# Tuning a nanobody against an ArsR family regulator

The target is a bacterial DNA-binding transcriptional regulator of the ArsR family: MEQKTAIEAFAALAQETRLGVFRLLVQAGPDGLTAGDIAAHIGVPASTLSHHLGILERAGLLRSWRVQRQIYYATDYEGTRRLLAFLMEDCCRGLPELCGTALSDLVACCPKPTVDA

The starting binder is a 119-residue nanobody: EVQLVESGGGVVQPGGSLRLSCAASGSLSSLRVMYWYRQAAGIERELIATIFSSGNAIYVDSVKGRFTISRDNSENTMYLQMNSLRAEDTGLYYCAAAYRTDDDASRYWGQGTLVTVSS

This is the structural model for those sequences.
Amino acid sequence: MEQKTAIEAFAALAQETRLGVFRLLVQAGPDGLTAGDIAAHIGVPASTLSHHLGILERAGLLRSWRVQRQIYYATDYEGTRRLLAFLMEDCCRGLPELCGTALSDLVACCPKPTVDA
Amino acid sequence: EVQLVESGGGVVQPGGSLRLSCAASGSLSSLRVMYWYRQAAGIERELIATIFSSGNAIYVDSVKGRFTISRDNSENTMYLQMNSLRAEDTGLYYCAAAYRTDDDASRYWGQGTLVTVSS
């Protein structure tokens, strides 16, 4: 992932509503939610939400698909994984203890994470 | 069209527990999603929990950690386990559902069951 792409993805997440939407869709899993379901959970107008969904999808953080008349949204796992990998790319070279305790259970960022350091 | 009937509401003391049931007239397998809503006096109906056909559940912050939504496809019933109840949880609780084949604007509603949290 290039730095420009990563900057765009972080900028997409750097807004209260968009971050809330992203985290909600993580909880919803691969079945996703419609814009109406998202609006009801987040508590924002549907017109505002459509703008935010577009920003997140263009940044590669959401995916969408149509079932009949409805559009469903879900997190884009691969896009999200690539962003985290970019952020963690050299993490073990600088702070192995941080990587070993804070992130090893969620993301494999080091070849051999350990707790006995 | 699915018909939904809630039950299990009642009067409970603060800190208490209740389990609500939502019985469906047909198979839950045809439903994409089911919901619990609540309505306190003088307030619009609010969504509090959602469960998908996969069993994944979503909660609003005010009930997260205290309420658990679940479904039993063999009994065609959805449940809401409410623990650590507070006075602000008092209200009329509705279940709702939507089919896999219907557009999202369609909601099928139950009649509601009353929950009162008071000492």
């Amino acid at each position: 992932m290039e730095q420009k792409t990563a900057i765009e993805a972080f900028a997409a997440l750097a807004q209260e509503t968009r971050l809330g939407v992203f985290r909600l869709l993580v909880q919803a899993g691969p079945d996703g939610l419609t814009a109406g379901d998202i609006a009801a959970h987040i508590g924002v107008p549907a017109s505002t939400l459509s703008h935010h969904l577009g920003i997140l999808e263009r940044a590669g953080l959401l995916r969408s698909w149509r079932v009949q008349r409805q559009i469903y949204y879900a997190t884009d796992y691969e896009g999200t994984r690539r962003l985290l990998a970019f952020l963690m790319e050299d993490c073990c070279r600088g702070l192995p203890e941080l990587c070993g305790t804070a992130l090893s259970d969620l993301v494999a960022c080091c070849p051999k994470p350990t707790v006995d350091a | 069209e699915v018909q939904l009937v809630e039950s299990g509401g009642g009067v409970v003391q603060p800190g208490g527990s209740l389990r609500l049931s939502c019985a469906a007239s047909g198979s839950l397998s045809s439903l994409r999603v089911m919901y619990w809503y609540r309505q306190a006096a003088g307030i619009e109906r609010e969504l509090i929990a959602t469960i998908f056909s996969s069993g994944n559940a979503i909660y609003v912050d005010s009930v997260k950690g205290r309420f658990t939504i679940s479904r039993d496809n063999s009994e065609n019933t959805m449940y809401l386990q409410m623990n650590s109840l507070r006075a602000e949880d008092t209200g009329l609780y509705y279940c709702a559902a939507a089919y896999r084949t219907d557009d999202d604007a369609s909601r099928y509603w139950g009649q509601g069951t009353l929950v009162t949290v008071s000492s």

The target site spans helix residues L24, Q27, A28, D37, A40 and H41, loop residues D31, G32, L33 and Q68, and strand residues W65, R66, V67, Q70 and Y72. Numbering runs sequentially along each chain, without an antibody scheme.

None of these nanobodies has been made or assayed, so every structure and outcome is a prediction. Each step is compared with the parent, meaning the best design so far.

## 1. T101→R and D104→T

With T101→R and D104→T in CDR3, the design ranks lower, and the start remains the parent. The pair makes the loop more positive, but neither version docks in a dependable way, so there are no contacts to explain the drop.

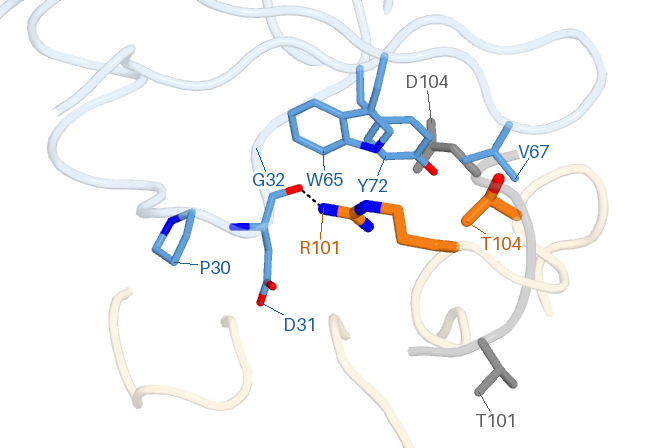
T101→R and D104→T near target D31, W65, V67 and Y72, with old side chains in gray, new ones in orange and target residues in blue. Throughout, dashed lines are the polar contacts of just the one model drawn; the text goes by what most predictions agree on, which may be fewer bonds.

## 2. A57→G

A57→G in CDR2 ranks higher and is kept. The nanobody now has a defined pose, although G57 itself makes no consistent contact. Glycine allows backbone angles that alanine disfavors, which may help neighboring residues settle against the target.

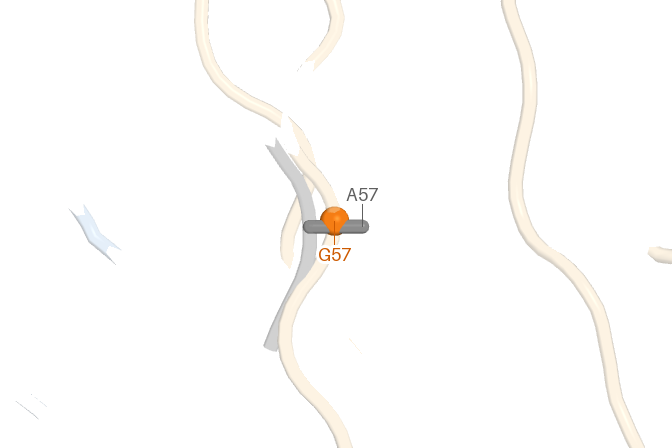
A57→G, with no target residue near enough to draw.

## 3. I58→D and D104→N

Combining I58→D in CDR2 with D104→N in CDR3 ranks far lower. In the parent, I58 nestles among target L24, Q27, A28, L33 and H41, while D104 rests on target T34, Q70 and Y72. The variant cannot be placed reliably. Burying a carboxylate in the largely hydrophobic patch around I58 is a likely cost, though D104→N may contribute.

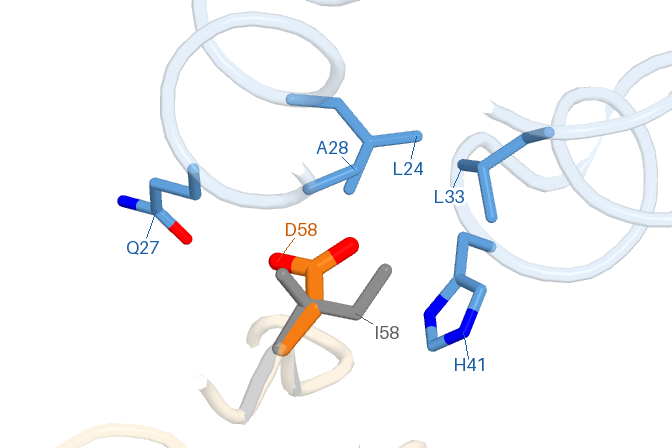
I58→D among target L24, Q27, A28, L33 and H41.

## 4. F52→I and R100→M

F52→I in CDR2 and R100→M in CDR3 together rank higher, giving a new parent. F52 lies against target A28 and L33, whereas I52 keeps only A28. M100 grazes target V67, Q68, Q70 and Y72, where R100 has no lasting contact.

The nanobody also shifts: its R32 gains a salt bridge to target D37, Y35 packs against that same aspartate, and T50 meets target H41. These gains may matter more than the mutated side chains' own contacts.

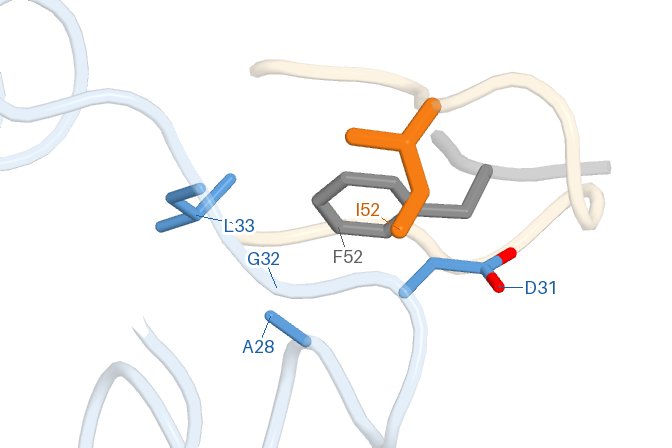
F52→I beside target A28, D31, G32 and L33.

## 5. R32→K and M100→W

The ranking falls sharply with R32→K in CDR1 and M100→W. The parent's R32 lies on target T34 and pairs with D37, and its M100 skims the region around Q68. The variant has no trustworthy pose. Lysine may miss arginine's bonding geometry, or tryptophan may be too bulky, and this pair cannot separate the two.

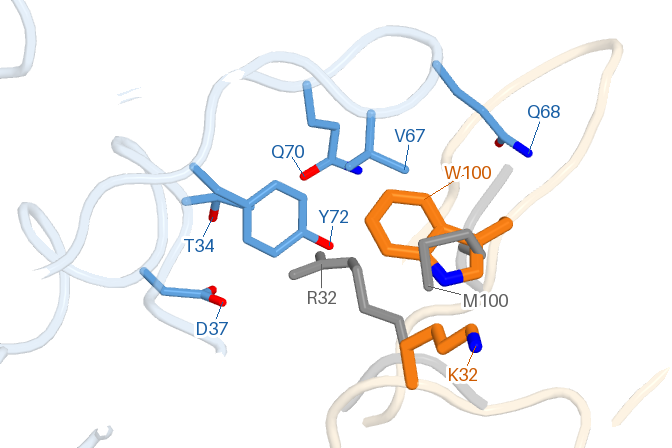
R32→K and M100→W with target T34, D37, V67, Q68, Q70 and Y72.

## 6. I52→F and G57→A

Two reversions, I52→F and G57→A, rank much lower. Beforehand, I52 contacts target A28 and G57 brushes target Q27. Afterward, the docking is uncertain. That fits the benefit of glycine in step 2, although the simultaneous change at position 52 prevents a clean assignment.

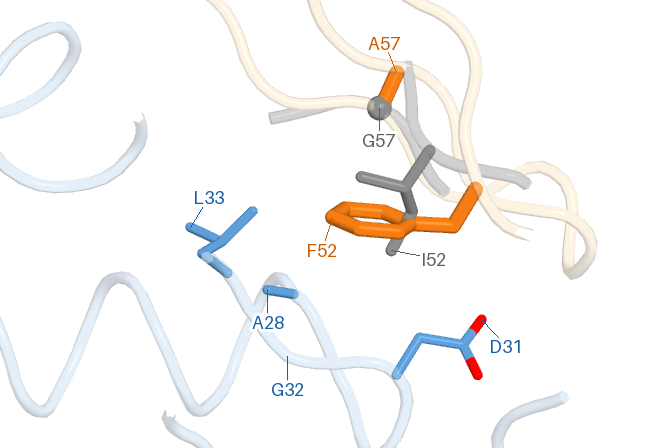
I52→F and G57→A with target A28, D31, G32 and L33.

## 7. S53→A and D104→L

A variant carrying S53→A in CDR2 and D104→L ranks far below the parent. S53 only grazes target D31, but D104 hydrogen-bonds to target T34 and the G36 backbone and leans on Q70. Leucine removes a possible repulsion from nearby target D37, yet its side chain cannot make those hydrogen bonds. This may be part of why no clear pose remains.

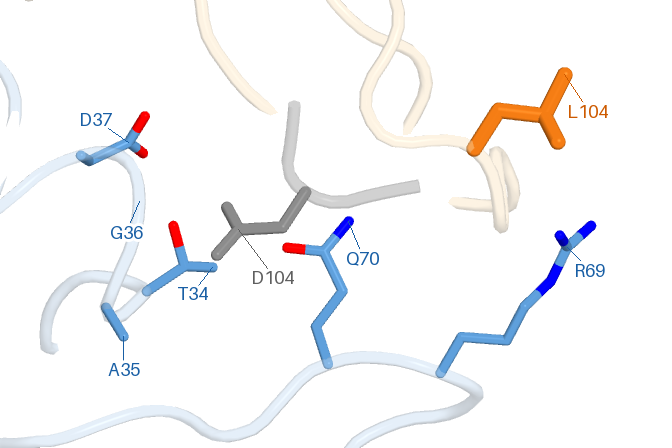
D104→L near target T34, G36, D37 and Q70.

## 8. S54→I

On its own, S54→I in CDR2 ranks far lower. The serine makes glancing contact with target D31, and with isoleucine the nanobody loses its defined placement. A branched hydrocarbon plausibly fits badly beside this acidic loop residue, so even a light contact can leave little freedom.

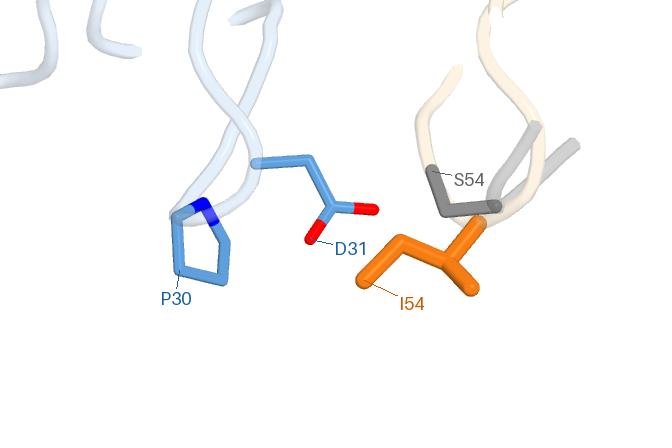
S54→I next to target P30 and D31.

## 9. A98→V

A98→V in CDR3 lowers the ranking. Neither residue holds a contact with the target, but others suffer: binder Y35 leaves target D37, N56 loses its hydrogen bond to the target Q27 backbone, and D104 loses its bond to target T34. The extra bulk probably acts indirectly, by changing how the loops sit.

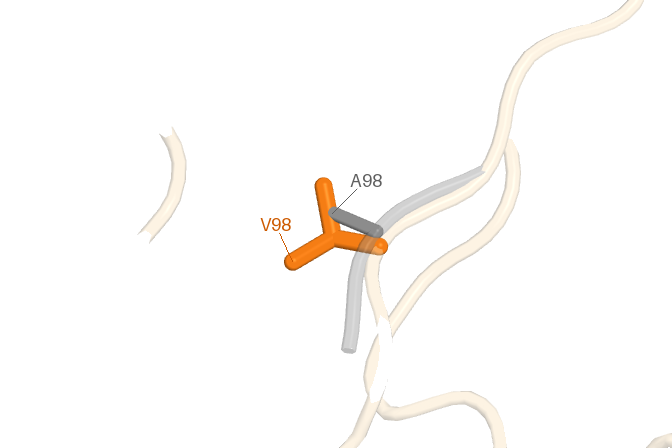
A98→V, with no target residue within drawing range.

## 10. D104→Y

The single mutation D104→Y ranks lower. The aspartate's hydrogen bonds to target T34 and the G36 backbone give way to an unresolved pose. Removing the like charge near target D37 is evidently not enough to compensate, and a large ring may be unable to replace a short hydrogen-bond acceptor here.

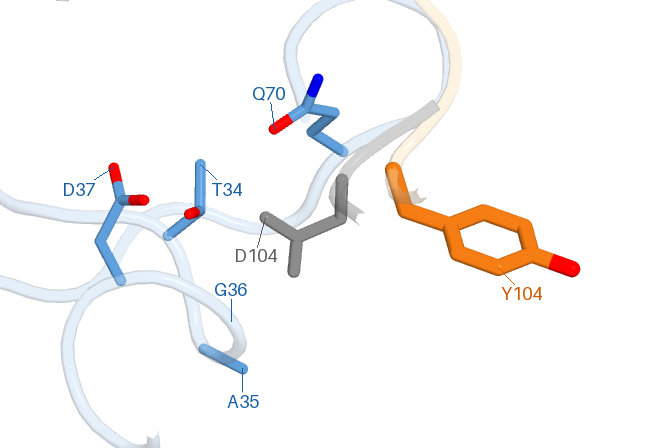
D104→Y alongside target T34, G36, D37 and Q70.

## 11. I52→F and A98→V

Made together, I52→F and A98→V rank higher, and both carry forward. Where I52 reaches only target A28, F52 covers Q27, A28, D31 and L33. V98 lightly touches target Y72. The pose moves, with binder R32 and V33 settling against target D31 and R32 hydrogen-bonding to its backbone. In exchange, target D37 loses its salt bridge to R32, and its hydrogen bond and packing with Y35.

Both mutations appear in earlier, lower-ranked designs. This one differs from step 9 only at position 52, so phenylalanine is favored when V98 is present, perhaps because the ring suits the shifted pose.

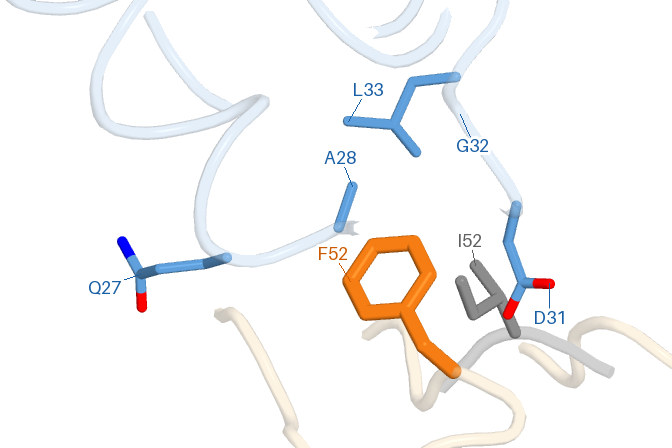
I52→F against target Q27, A28, D31, G32 and L33.

## 12. Y99→E and M100→K

Y99→E with M100→K puts the design far lower. Neither CDR3 position engages the target consistently, before or after. Elsewhere, binder Y35 regains a hydrogen bond to target D37, but R32 and V33 lose their packing on target D31, and framework L47 comes off D37. The new charges may reshape CDR3 and tilt the interface.

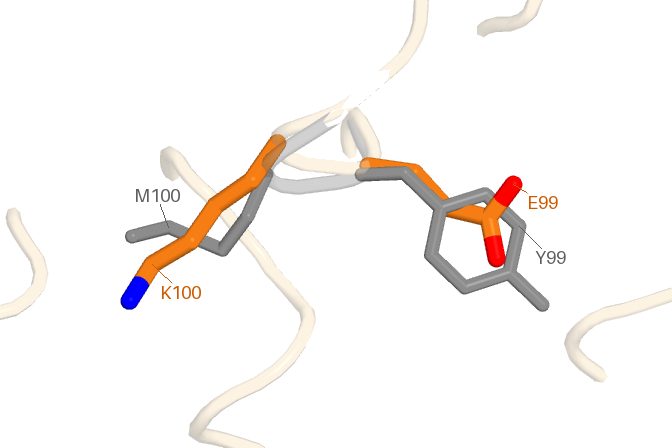
Y99→E and M100→K, with no target residue close enough to show.

## 13. Y35→F

Y35→F in CDR1 ranks higher and joins the parent. Both rings make only marginal contact with target D37, so the contacts do not explain the gain. One possibility is that the hydroxyl, without its hydrogen bond to D37 since step 11, is costly to bury.

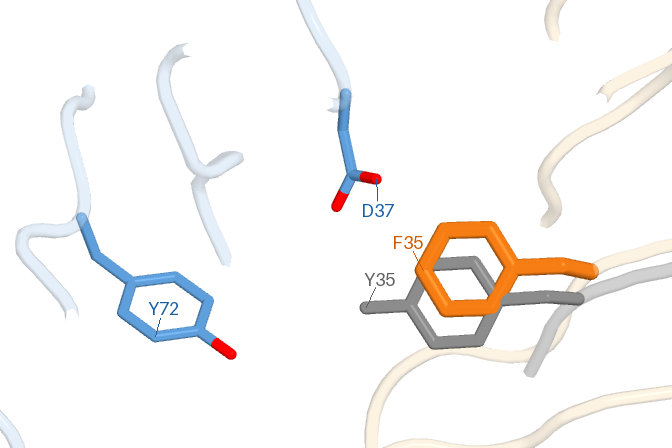
Y35→F near target D37 and Y72.

## 14. Y99→K and M100→A

The ranking rises with Y99→K and M100→A, and both are retained. In this parent M100 sits against target Y72, a contact that the much smaller alanine preserves. Position 99 still has no stable partner. Binder D102 takes over from D103 in making a backbone hydrogen bond to target Q68, and A105 leaves target V67.

CDR3 seems to reseat itself. Lysine might also suit a site containing D31 and D37 better than the glutamate of step 12, but neither mutation is tested alone.

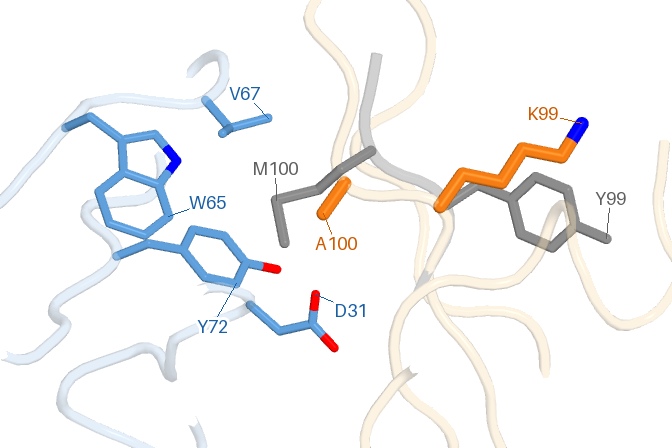
Y99→K and M100→A with target D31, W65, V67 and Y72.

## 15. N56→S and D103→N

Pairing N56→S in CDR2 with D103→N in CDR3 ranks lower. Serine keeps asparagine's hydrogen bond to the target Q27 backbone. Position 103 goes from brushing target Q68 to making a backbone hydrogen bond with it, and binder A105 gains one too. These contacts do not account for the decline, a reminder that added hydrogen bonds need not improve a design.

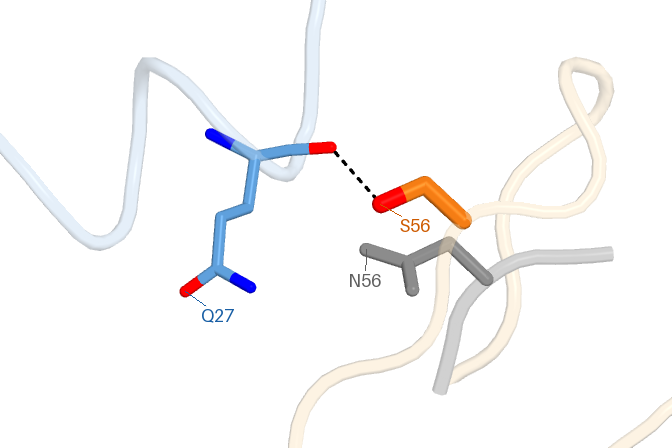
N56→S beside target Q27.

## 16. F35→Y and N56→R

F35→Y plus N56→R ranks much lower. The parent's F35 now rests against target D37, and its N56 bonds to the target Q27 backbone, while the variant has no settled pose. Restoring the hydroxyl undoes step 13, and arginine may be too long for that close backbone contact. Either could contribute.

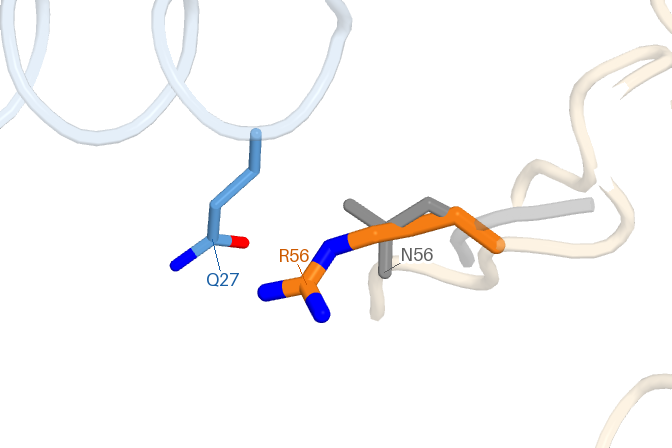
N56→R beside target Q27.

## 17. D104→Q

With D104→Q alone, the design ranks far lower. In the current pose the aspartate merely skims target Q68, and glutamine skims V67 instead. The losses lie elsewhere: binder F52 parts from target D31, A100 from target Y72, and the D102 backbone from target Q68. This suggests that D104 helps shape CDR3 even when it contributes little direct contact.

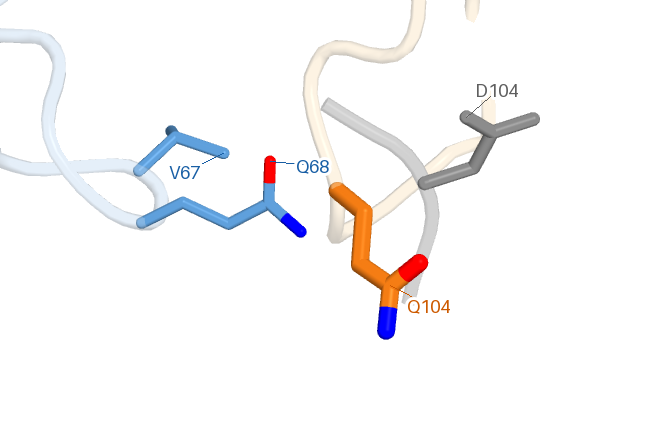
D104→Q near target V67 and Q68.

## 18. S53→G and I58→V

Trimming CDR2 with S53→G and I58→V sends the ranking much lower. Glycine keeps the backbone hydrogen bond to target D31 but lacks the one from serine's hydroxyl. Valine still contacts target L24, Q27 and H41, although framework V60 loses its contact with H41. The missing bond, a looser loop and a less well filled patch are all plausible causes.

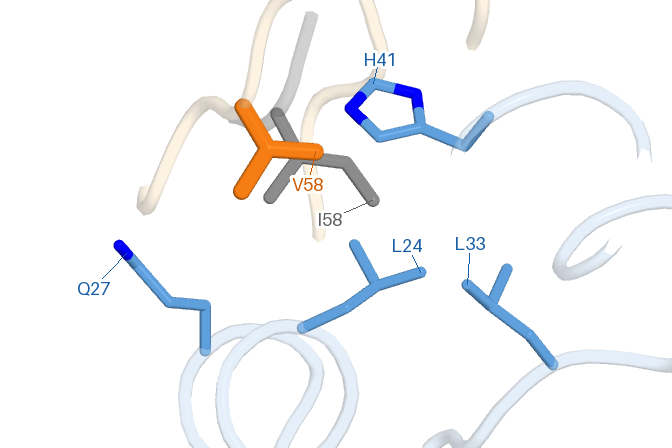
I58→V among target L24, Q27, L33 and H41.

## 19. R32→K and F52→L

R32→K together with F52→L ranks far lower. In the parent, R32 hydrogen-bonds to the target D31 backbone, and F52 spreads over target A28, D31 and L33. The variant's placement is unreliable. Both swaps preserve chemical class, which suggests that the flat guanidinium, the flat ring or both matter for their shape.

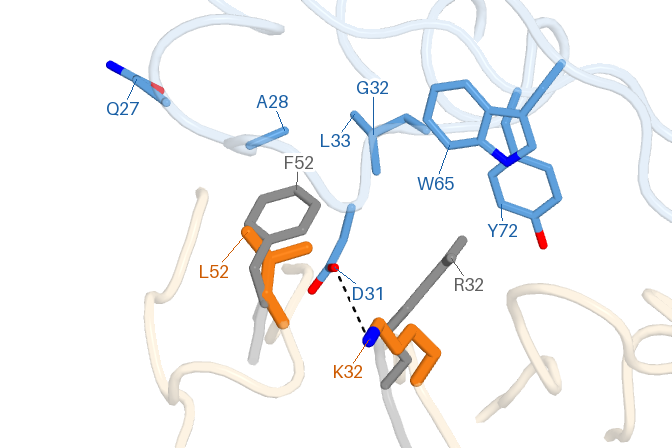
R32→K and F52→L with target Q27, A28, D31, L33, W65 and Y72.

## What the predictions favor

The best design overall comes from step 14: EVQLVESGGGVVQPGGSLRLSCAASGSLSSLRVMFWYRQAAGIERELIATIFSSGNGIYVDSVKGRFTISRDNSENTMYLQMNSLRAEDTGLYYCAAVKATDDDASRYWGQGTLVTVSS

It differs from the start by Y35→F, A57→G, A98→V, Y99→K and R100→A, ranks far higher, and has a confidently predicted interface.

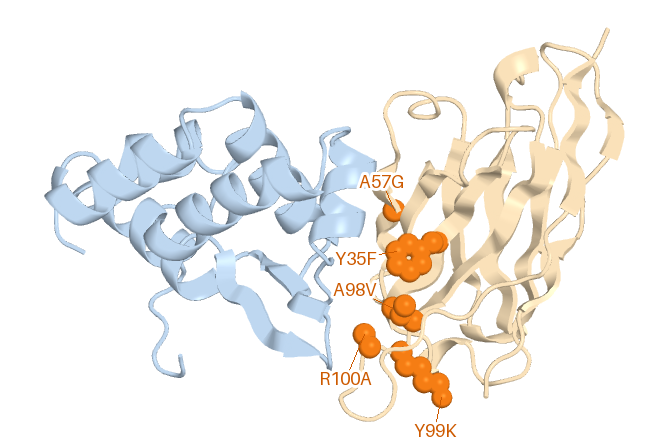
The whole final complex, with the target in pale blue, the binder in pale orange and side chains that differ from the start as orange spheres.

CDR2 carries much of the modelled binding. The predictions favor a full-sized hydrophobic I58 against target L24, Q27 and H41 and, with V98 present, an aromatic F52 over target A28, D31 and L33. Small polar residues supply hydrogen bonds: T50 to target H41, S53 to target D31 and N56 to the target Q27 backbone. Glycine is preferred to alanine at 57, and serine to isoleucine at 54.

In CDR1, R32 and V33 hold target D31, and phenylalanine is preferred to tyrosine at 35, beside target D37. Framework L47 covers target D37, A40 and H41, with V60 also on H41. In CDR3, a small A100 suffices against target Y72, the D102 backbone and A105 meet target Q68, and R107 forms a salt bridge with target D37. Binder positions 33, 47, 50, 60, 102, 105 and 107 are never varied, so their roles rest on the modelled structure alone.

The predictions argue against replacing D104, since every variant that does so ranks lower, and against hydrophobic bulk at 54. Lysine at 32, loss of the hydroxyl at 53, replacement of N56, and a charged or smaller residue at 58 also look unfavorable, though that evidence comes only from paired mutations.